Engineer: The target is archaeal large ribosomal subunit protein uL23: MNLKPIVTEKAVMMIEAQNVLTFKTDKNKTKDEIKKEIEELFEVKVEGIRTLIRGNKKYAYVKLKKEFLAIDLATKLGLM

The starting antibody Fv, with heavy (HC) and light (LC) chains each numbered sequentially, is: VH: EVQLVESGAEVKKPGSSVKVSCKASGYGFIYHAYHWVRQAPGQGLEWMGGIVLAADITYYAQKFQGRVTITADESTSTAYMELSSLRSEDTAVYYCAREHPARRGEFDVWGQGTTVTVSS VL: QSALTQPASVSGSLGQSVTISCTGTSSNIGGYNYVSWYQQHPGKAPNLMIYESTRASGVSNRFSGSKSGNTASLTISGLQAEDEADYYCSSAASPYGIVFGGGTKLTVL

Structure prediction before any mutation:
């Protein structure tokens, strides 16, 4: 998996408040590719993805559908 | 399709130990949590503990603290539960169960169960 | 003694509906605590039926889950003979703690 989880203070607040995980990835990955990869790897459903390109990298803000808890996933990934 | 296959039935003497294995098929072994739940004859389900591999966290029900050890081997996709100082009341079916990584407490896949009989 | 209280048994006639309750406290069922329901036929492993109000894959729409206050409920409509089994609720009141109800034997008359 070439999605790198981001755990800055702001990213952690978004996990808790908005059910959003933040990833850094290659700028050439599309929203659909990111969604498919996350849904297959973690067996979740994605509600939506926002992206932001900075320099040579893309940041993806991935909101999970409400029946899936971003905080539990982050905990199981060892991020919190 | 994910399956959990447990090791075979065991007959043990009081004071000994038993180690049950639980081999997972499919994806994402490291991203799931694996739990152990036992069921004595005619009784209900009793949670013993679990392991979260990616976080390297193991946790136990208070009742079993000090007697149970839960481990996992990522290279073989296998979780283990070892129960020491066995007594007759430890006679039960021991299940492993996989917890969904983003649905807290959802045990979506169960092993077939391992019967452990403790008798003198 | 289980922290989640289920009736020991319930019964219903073919084609009717039954509801199995699972009662706890605000610390394990109320609020943001997550409840699952499992069906277990004799000699078999438990099988996930419901997570909160969502049915597990392959589970008949005759099964539904709900929660009000400190009580979760499993409702089975259109009872069939194969619904005769033991049913367990569970609660995940923390990321690491799981508790099961005592179980309910459903008899189909």
């Amino acid at each position: 998996m070439n999605l790198k989880p981001i755990v800055t203070e702001k990213a952690v607040m978004m996990i808790e408040a908005q059910n959003v995980l933040t990833f850094k990835t290659d700028k050439n990955k599309t929203k659909d590719e990111i969604k498919k990869e996350i849904e297959e790897l973690f067996e979740v459903k994605v509600e939506g993805i926002r992206t932001l390109i900075r320099g040579n990298k893309k940041y993806a803000y991935v909101k999970l559908k409400k029946e899936f808890l971003a905080i539990d996933l982050a905990t199981k990934l060892g991020l919190m | 399709e994910v399956q959990l296959v447990e090791s075979g039935a065991e007959v043990k003497k009081p004071g000994s130990s038993v180690k049950v294995s639980c081999k997972a098929s499919g994806y994402g072994f490291i991203y799931h949590a694996y739990h152990w739940v036992r069921q004595a004859p005619g009784q209900g389900l009793e949670w013993m503990g679990g392991i979260v591999l990616a976080a390297d966290i193991t946790y136990y029900a208070q009742k079993f603290q000090g007697r149970v050890t839960i481990t996992a081997d990522e290279s073989t996709s296998t979780a283990y539960m070892e129960l020491s100082s066995l007594r007759s009341e430890d006679t039960a079916v021991y299940y492993c169960a996989r917890e969904h990584p983003a649905r807290r407490g959802e045990f979506d896949v169960w092993g077939q169960g391992t019967t452990v009989t403790v008798s003198s | 003694q289980s922290a989640l209280t289920q009736p020991a048994s319930v019964s219903g006639s073919l084609g009717q509906s039954v509801t199995i309750s699972c009662t706890g406290t605000s610390s394990n069922i109320g609020g943001y605590n997550y409840v699952s329901w499992y069906q277990q036929h004799p000699g078999k492993a438990p099988n996930l039926m419901i997570y909160e109000s969502t049915r597990a894959s392959g589970v008949s729409n005759r099964f539904s889950g709900s929660k009000s206050g400190n009580t979760a409920s499993l409702t089975i409509s259109g009872l069939q003979a194969e619904d005769e089994a033991d049913y367990y609720c569970s609660s995940a009141a923390s990321p690491y703690g799981i508790v099961f109800g005592g179980g309910t034997k459903l008899t189909v008359l």

Analyst: All structures and outcomes here are computed predictions, not measurements.

Engineer: The first mutant is HC R98→K / HC A102→I. HC R98 forms a salt bridge with target E43, while HC A102 rests on target F68 and shares a backbone hydrogen bond with L69. What happens?

Analyst: Predicted binding is greatly reduced, and no reliable pose emerges. Lysine may fall short of E43, or isoleucine may crowd F68. The starting design remains the template.

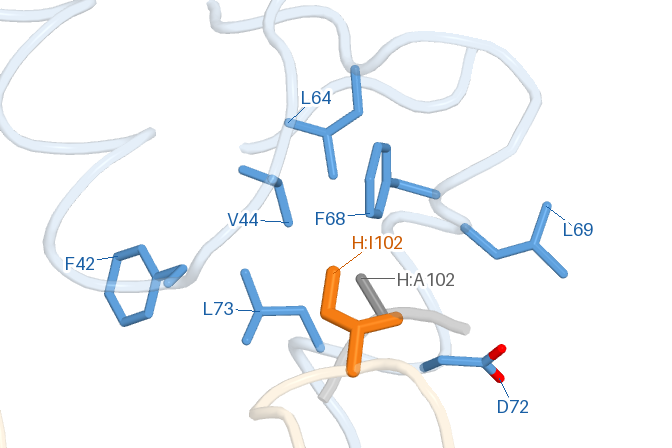
HC A102→I near target F68 and L69, with the old side chain gray, the new one orange and target residues blue. Throughout, dashed lines are the polar contacts of just the one model drawn; the discussion ignores those that don't recur across predictions.

Engineer: What about HC H32→Y / HC P101→D / LC Y34→L? The histidine grazes target E43, the proline's backbone hydrogen-bonds to that of target L73, and the tyrosine lies against target L69.

Analyst: This is a far poorer predicted binder, with no dependable placement. Aspartate may be costly beside a nonpolar patch, though the other changes could also contribute.

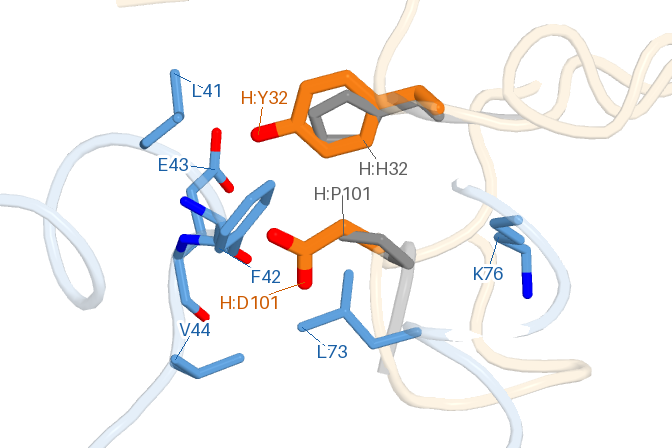
HC P101→D / HC H32→Y, overlaid on the template's pose near target F42, E43 and L73.

Engineer: And LC P95→R, where the proline has no steady target contact?

Analyst: Predicted binding is improved. Arginine lies against target T75 and hydrogen-bonds to it, so its reach probably helps. The HC H100 and P101 backbones gain hydrogen bonds to target K76, although HC R104 loses its backbone bond to target D72 and HC E99 now sits near that like charge. This becomes the template.

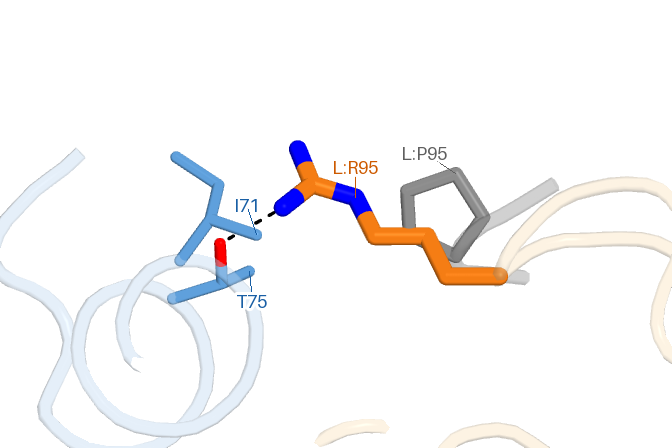
LC P95→R with target I71 and T75.

Engineer: Next is HC G28→S / LC N28→D / LC S94→N. None of the old residues consistently touches the target.

Analyst: It is a better predicted binder, and all three changes carry forward. HC S28 just brushes target L41, and the other two make no steady contact. Contacts are lost between HC Y27 and target L41, HC P101 and target K76, and HC R103 and target E67, so the interface doesn't explain the gain.

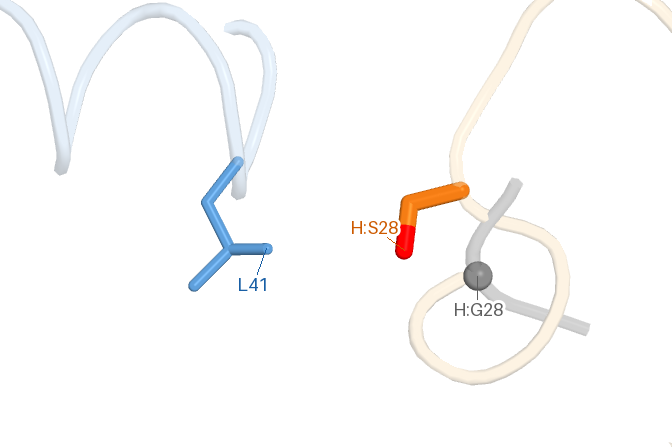
HC G28→S with target L41.

Engineer: How does HC I30→S fare? That isoleucine also lacks a steady target contact.

Analyst: Predicted binding is sharply reduced. Serine makes no steady contact either. HC P101 regains its backbone bond to target K76, but HC R104 loses its salt bridge with target D72. The effect seems indirect, perhaps because a larger side chain supports CDR-H1.

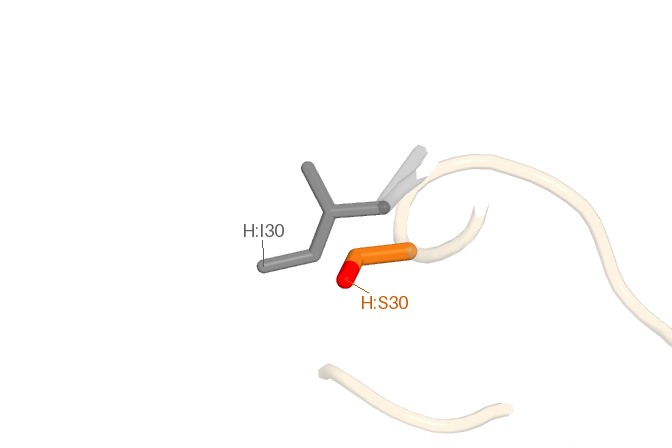
HC I30→S, with no target residue near enough to show.

Engineer: Consider HC Y27→F / HC V52→T / HC R104→W. The tyrosine skims target E43, the valine presses on target K76, and the arginine lies against target D72 in a salt bridge.

Analyst: The mutant is a much poorer predicted binder, and its pose is uncertain. Tryptophan puts a bulky, uncharged ring by D72, and threonine makes a nonpolar contact more polar. Either could matter.

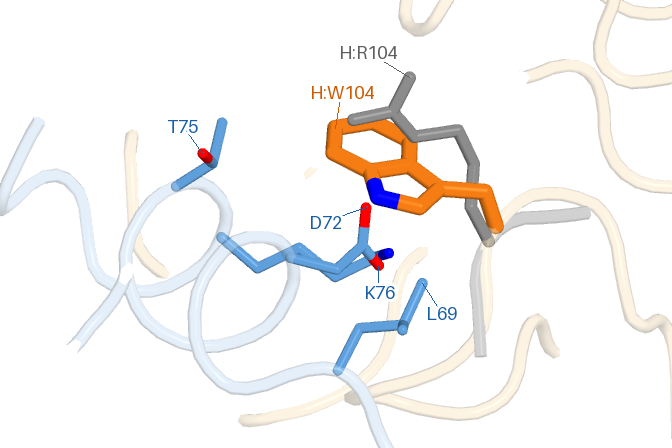
HC R104→W, superimposed on the template's pose near target D72 and K76.

Engineer: What does HC P101→W do alone? The proline has that backbone bond to target L73.

Analyst: Predicted binding is heavily reduced, with no trustworthy pose. Together with the aspartate mutant, this suggests that the position suits a compact, nonpolar residue that restrains the CDR-H3 backbone.

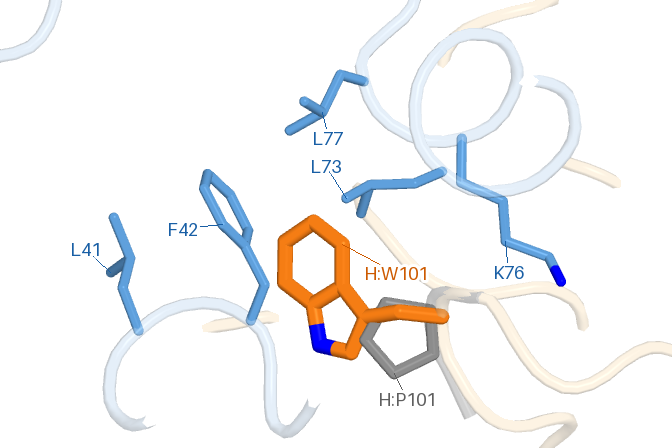
HC P101→W with target F42, L73, K76 and L77.

Engineer: Now HC R104→S / LC Y51→F. The arginine pairs with target D72, and the framework tyrosine only grazes target E67.

Analyst: Predicted binding is improved, making this the template. HC S104 hydrogen-bonds to target D72 through both backbone and side chain, and also bonds to K76. LC F51 has no steady contact. HC A33 gains packing against K76, while HC H100 loses its backbone bond there. A small hydroxyl can both donate and accept hydrogen bonds, which plausibly suits this charged pair, but the LC change may contribute too.

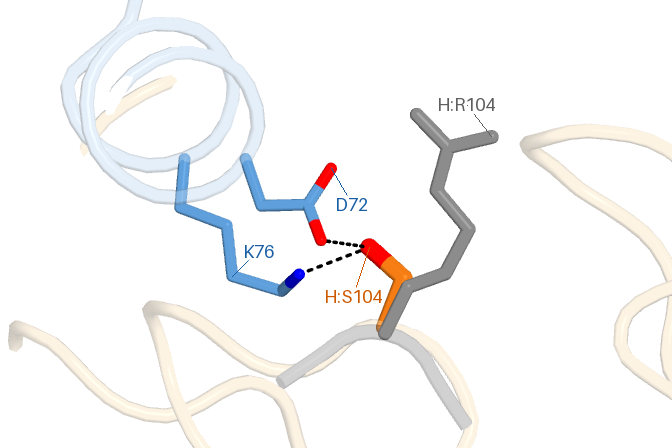
HC R104→S with target D72 and K76.

Engineer: What of HC Y31→D / HC A55→D / HC E99→D? The tyrosine covers target L41, F42 and L77. The alanine shares a backbone hydrogen bond with target K76, and the glutamate lies along that lysine in a salt bridge.

Analyst: That gives a far poorer predicted binder with no credible pose. Aspartate is probably a poor substitute for a ring on a hydrophobic patch, and at HC 99 it may be too short for K76. The effects can't be separated.

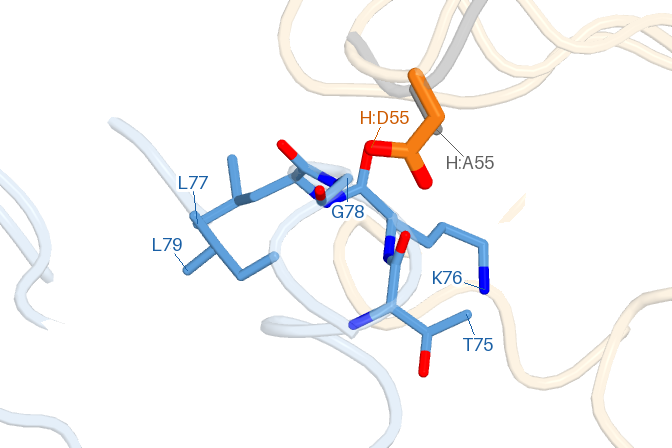
HC A55→D, overlaid on the template's pose near target K76, L77 and G78.

Engineer: Take HC E99→F / HC A102→L / HC R103→K / HC S104→P. On the target, the glutamate pairs with K76, the alanine meets F68 and L69, the arginine contacts E67 and F68, and the serine bonds to D72 and K76.

Analyst: Predicted binding is greatly reduced, and the new contacts can't be assigned reliably. Phenylalanine cannot form the salt bridge, and proline has neither a hydroxyl nor a backbone NH, so lost polar bonds are a likely cause. Leucine may also crowd F68.

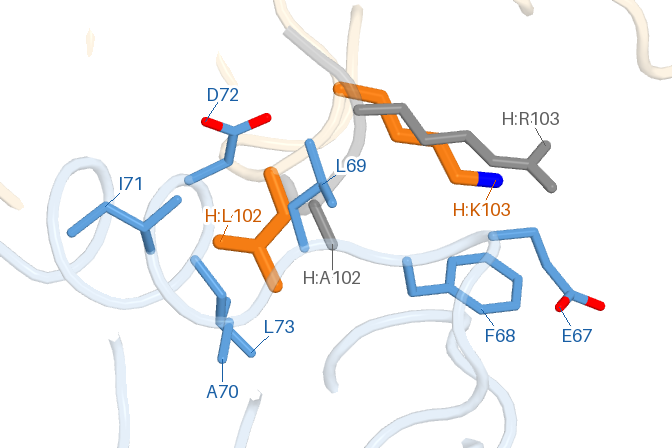
HC A102→L / HC R103→K, placed on the template's pose near target E67, F68 and L69.

Engineer: And HC Y27→F / HC A33→I / HC V52→I / LC Y34→N? HC Y27 brushes target E43, HC A33 and V52 both touch target K76, and LC Y34 rests on target L69.

Analyst: Predicted binding is essentially unchanged, so the template stays. Phenylalanine still brushes E43, both isoleucines meet K76, and asparagine only skims target D72. LC Y96 gains contact with target T75, while HC A55 loses its backbone bond and HC E99 and P101 lose some packing. Larger nonpolar residues seem tolerable beside K76, though gains and losses may cancel.

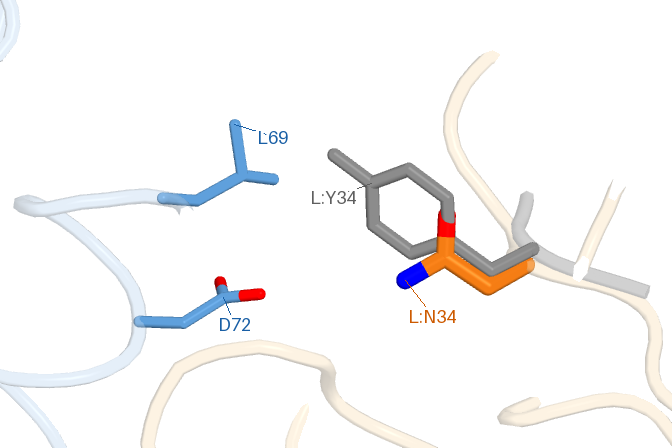
LC Y34→N with target L69 and D72.

Engineer: How about HC I30→K / HC S104→R? The isoleucine has no steady target contact, and the serine bonds to target D72 and K76.

Analyst: It is a poorer predicted binder. Lysine makes no steady contact, and arginine keeps only the backbone bond to D72. Losing the hydroxyl's bonds is a plausible reason, but HC 30 is already known to be sensitive in these predictions.

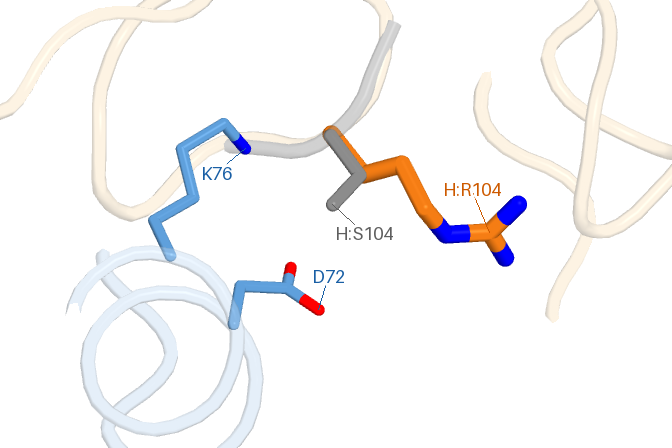
HC S104→R with target D72 and K76.

Engineer: What happens with HC L53→P / LC N33→K? Neither old residue steadily contacts the target.

Analyst: Predicted binding is about the same, and the template stands. Neither new residue engages the target. HC H100 gains a backbone bond to target K76 as HC A55 loses one, possibly an even trade.

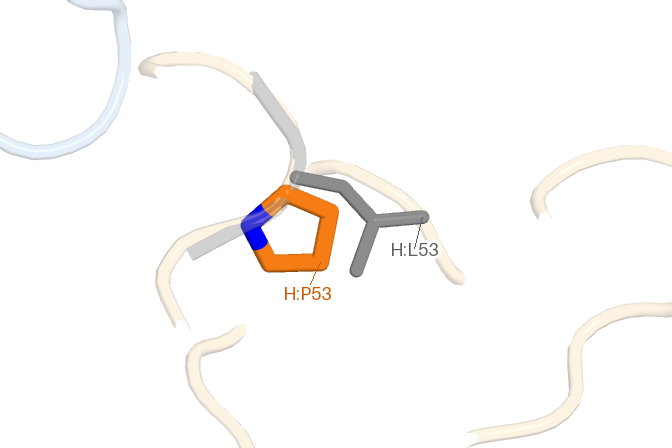
HC L53→P, with no target residue within drawing range.

Engineer: Then HC S28→R / HC Y31→R / HC E99→L / HC A102→V. On the target, the serine grazes L41, the tyrosine covers L41, F42 and L77, the glutamate pairs with K76, and the alanine meets F68 and L69.

Analyst: Predicted binding is severely reduced, leaving no reliable pose. Charge on the hydrophobic patch, a missing salt bridge and branching beside F68 are all possible causes.

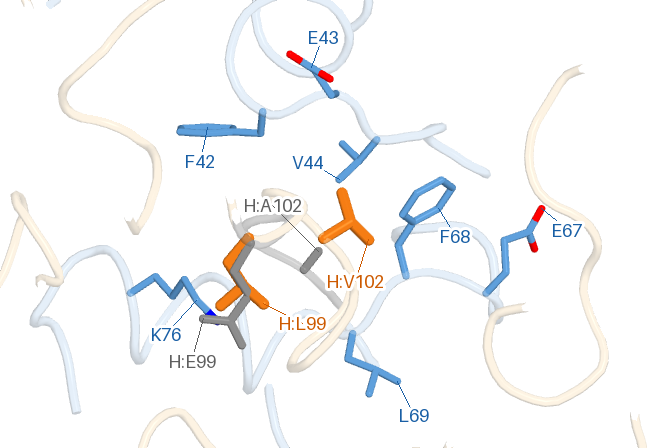
HC A102→V / HC E99→L, overlaid on the template's pose near target F68, L69 and K76.

Engineer: What about HC Y31→T / HC V52→T / HC A55→F / LC Y34→V? HC Y31 covers that same patch, HC V52 touches target K76, HC A55 bonds to its backbone, and LC Y34 lies on target L69.

Analyst: This is a much poorer predicted binder whose placement is unresolved. Shrinking both tyrosines probably sacrifices packing, and phenylalanine may not fit at HC 55, but no single change can be blamed.

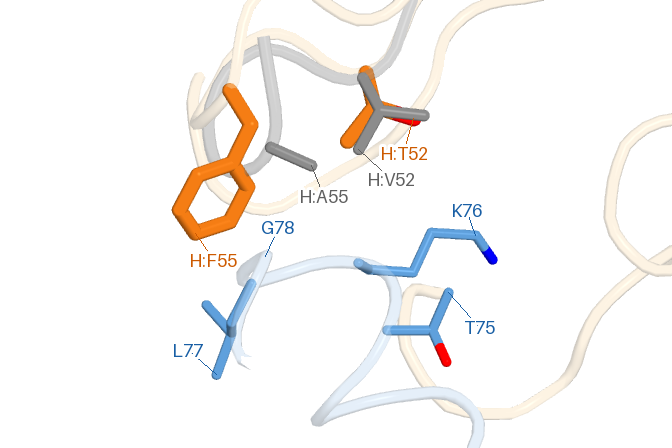
HC A55→F / HC V52→T with target T75, K76, L77 and G78.

Engineer: And HC L53→P / HC I57→T / LC N33→K / LC I98→A? None of these positions holds a steady target contact.

Analyst: Predicted binding is improved, and all four changes are kept. They still make no steady contact. LC Y96 gains packing on target T75, while HC A54 leaves target L77, and HC R103 and S104 lose hydrogen bonds to target E67 and K76, respectively. These shifts don't clearly explain the gain. Since HC L53→P / LC N33→K is neutral as a pair, at least one of the other two changes likely matters, perhaps in combination with it.

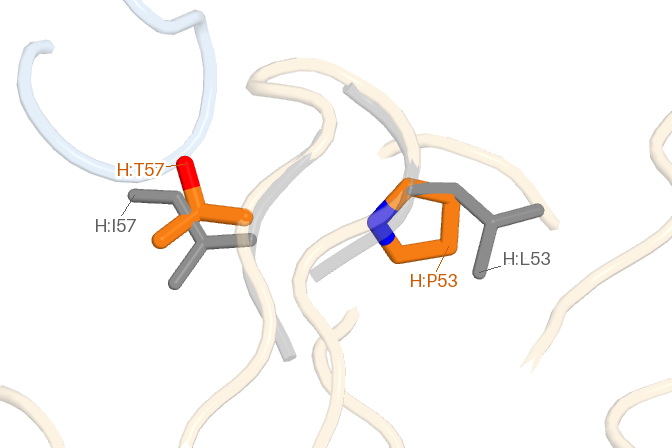
HC L53→P / HC I57→T, with no target residue close enough to show.

Engineer: Which design is best overall?

Analyst: That last mutant, a far better predicted binder than the start, with a confidently modelled interface: VH: EVQLVESGAEVKKPGSSVKVSCKASGYSFIYHAYHWVRQAPGQGLEWMGGIVPAADTTYYAQKFQGRVTITADESTSTAYMELSSLRSEDTAVYYCAREHPARSGEFDVWGQGTTVTVSS VL: QSALTQPASVSGSLGQSVTISCTGTSSDIGGYKYVSWYQQHPGKAPNLMIFESTRASGVSNRFSGSKSGNTASLTISGLQAEDEADYYCSSAANRYGAVFGGGTKLTVL

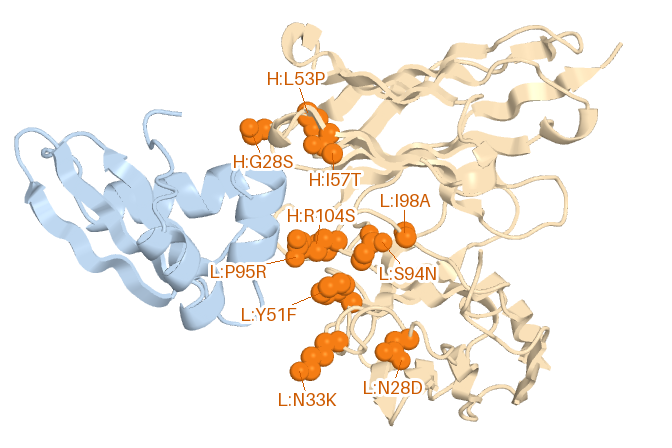
The whole final complex, with the target pale blue, the binder pale orange and side chains that differ from the start as orange spheres.

Engineer: What does this target want from a binder?

Analyst: The predictions favor an aromatic HC Y31 over target L41, F42 and L77. Around target K76, they favor acidic HC E99, nonpolar side chains at HC 33 and 52, and a backbone bond from HC A55. Compact HC P101 and A102 supply backbone bonds to target L73 and L69, and small, polar HC S104 suits target D72. Basic HC R98 pairs with target E43, HC H100 and R103 rest on target F68, and the LC Y34 and Y96 rings cover target L69 and T75. Arginine is favored over proline at LC 95, although its T75 contact is not evident in the final model.

The predictions disfavor tryptophan at HC 101 and serine at HC 30, even though the latter makes no steady target contact. Enlarging HC A102 or replacing HC Y31 or E99 also looks best avoided, with the caution that this evidence comes only from mutants carrying several changes.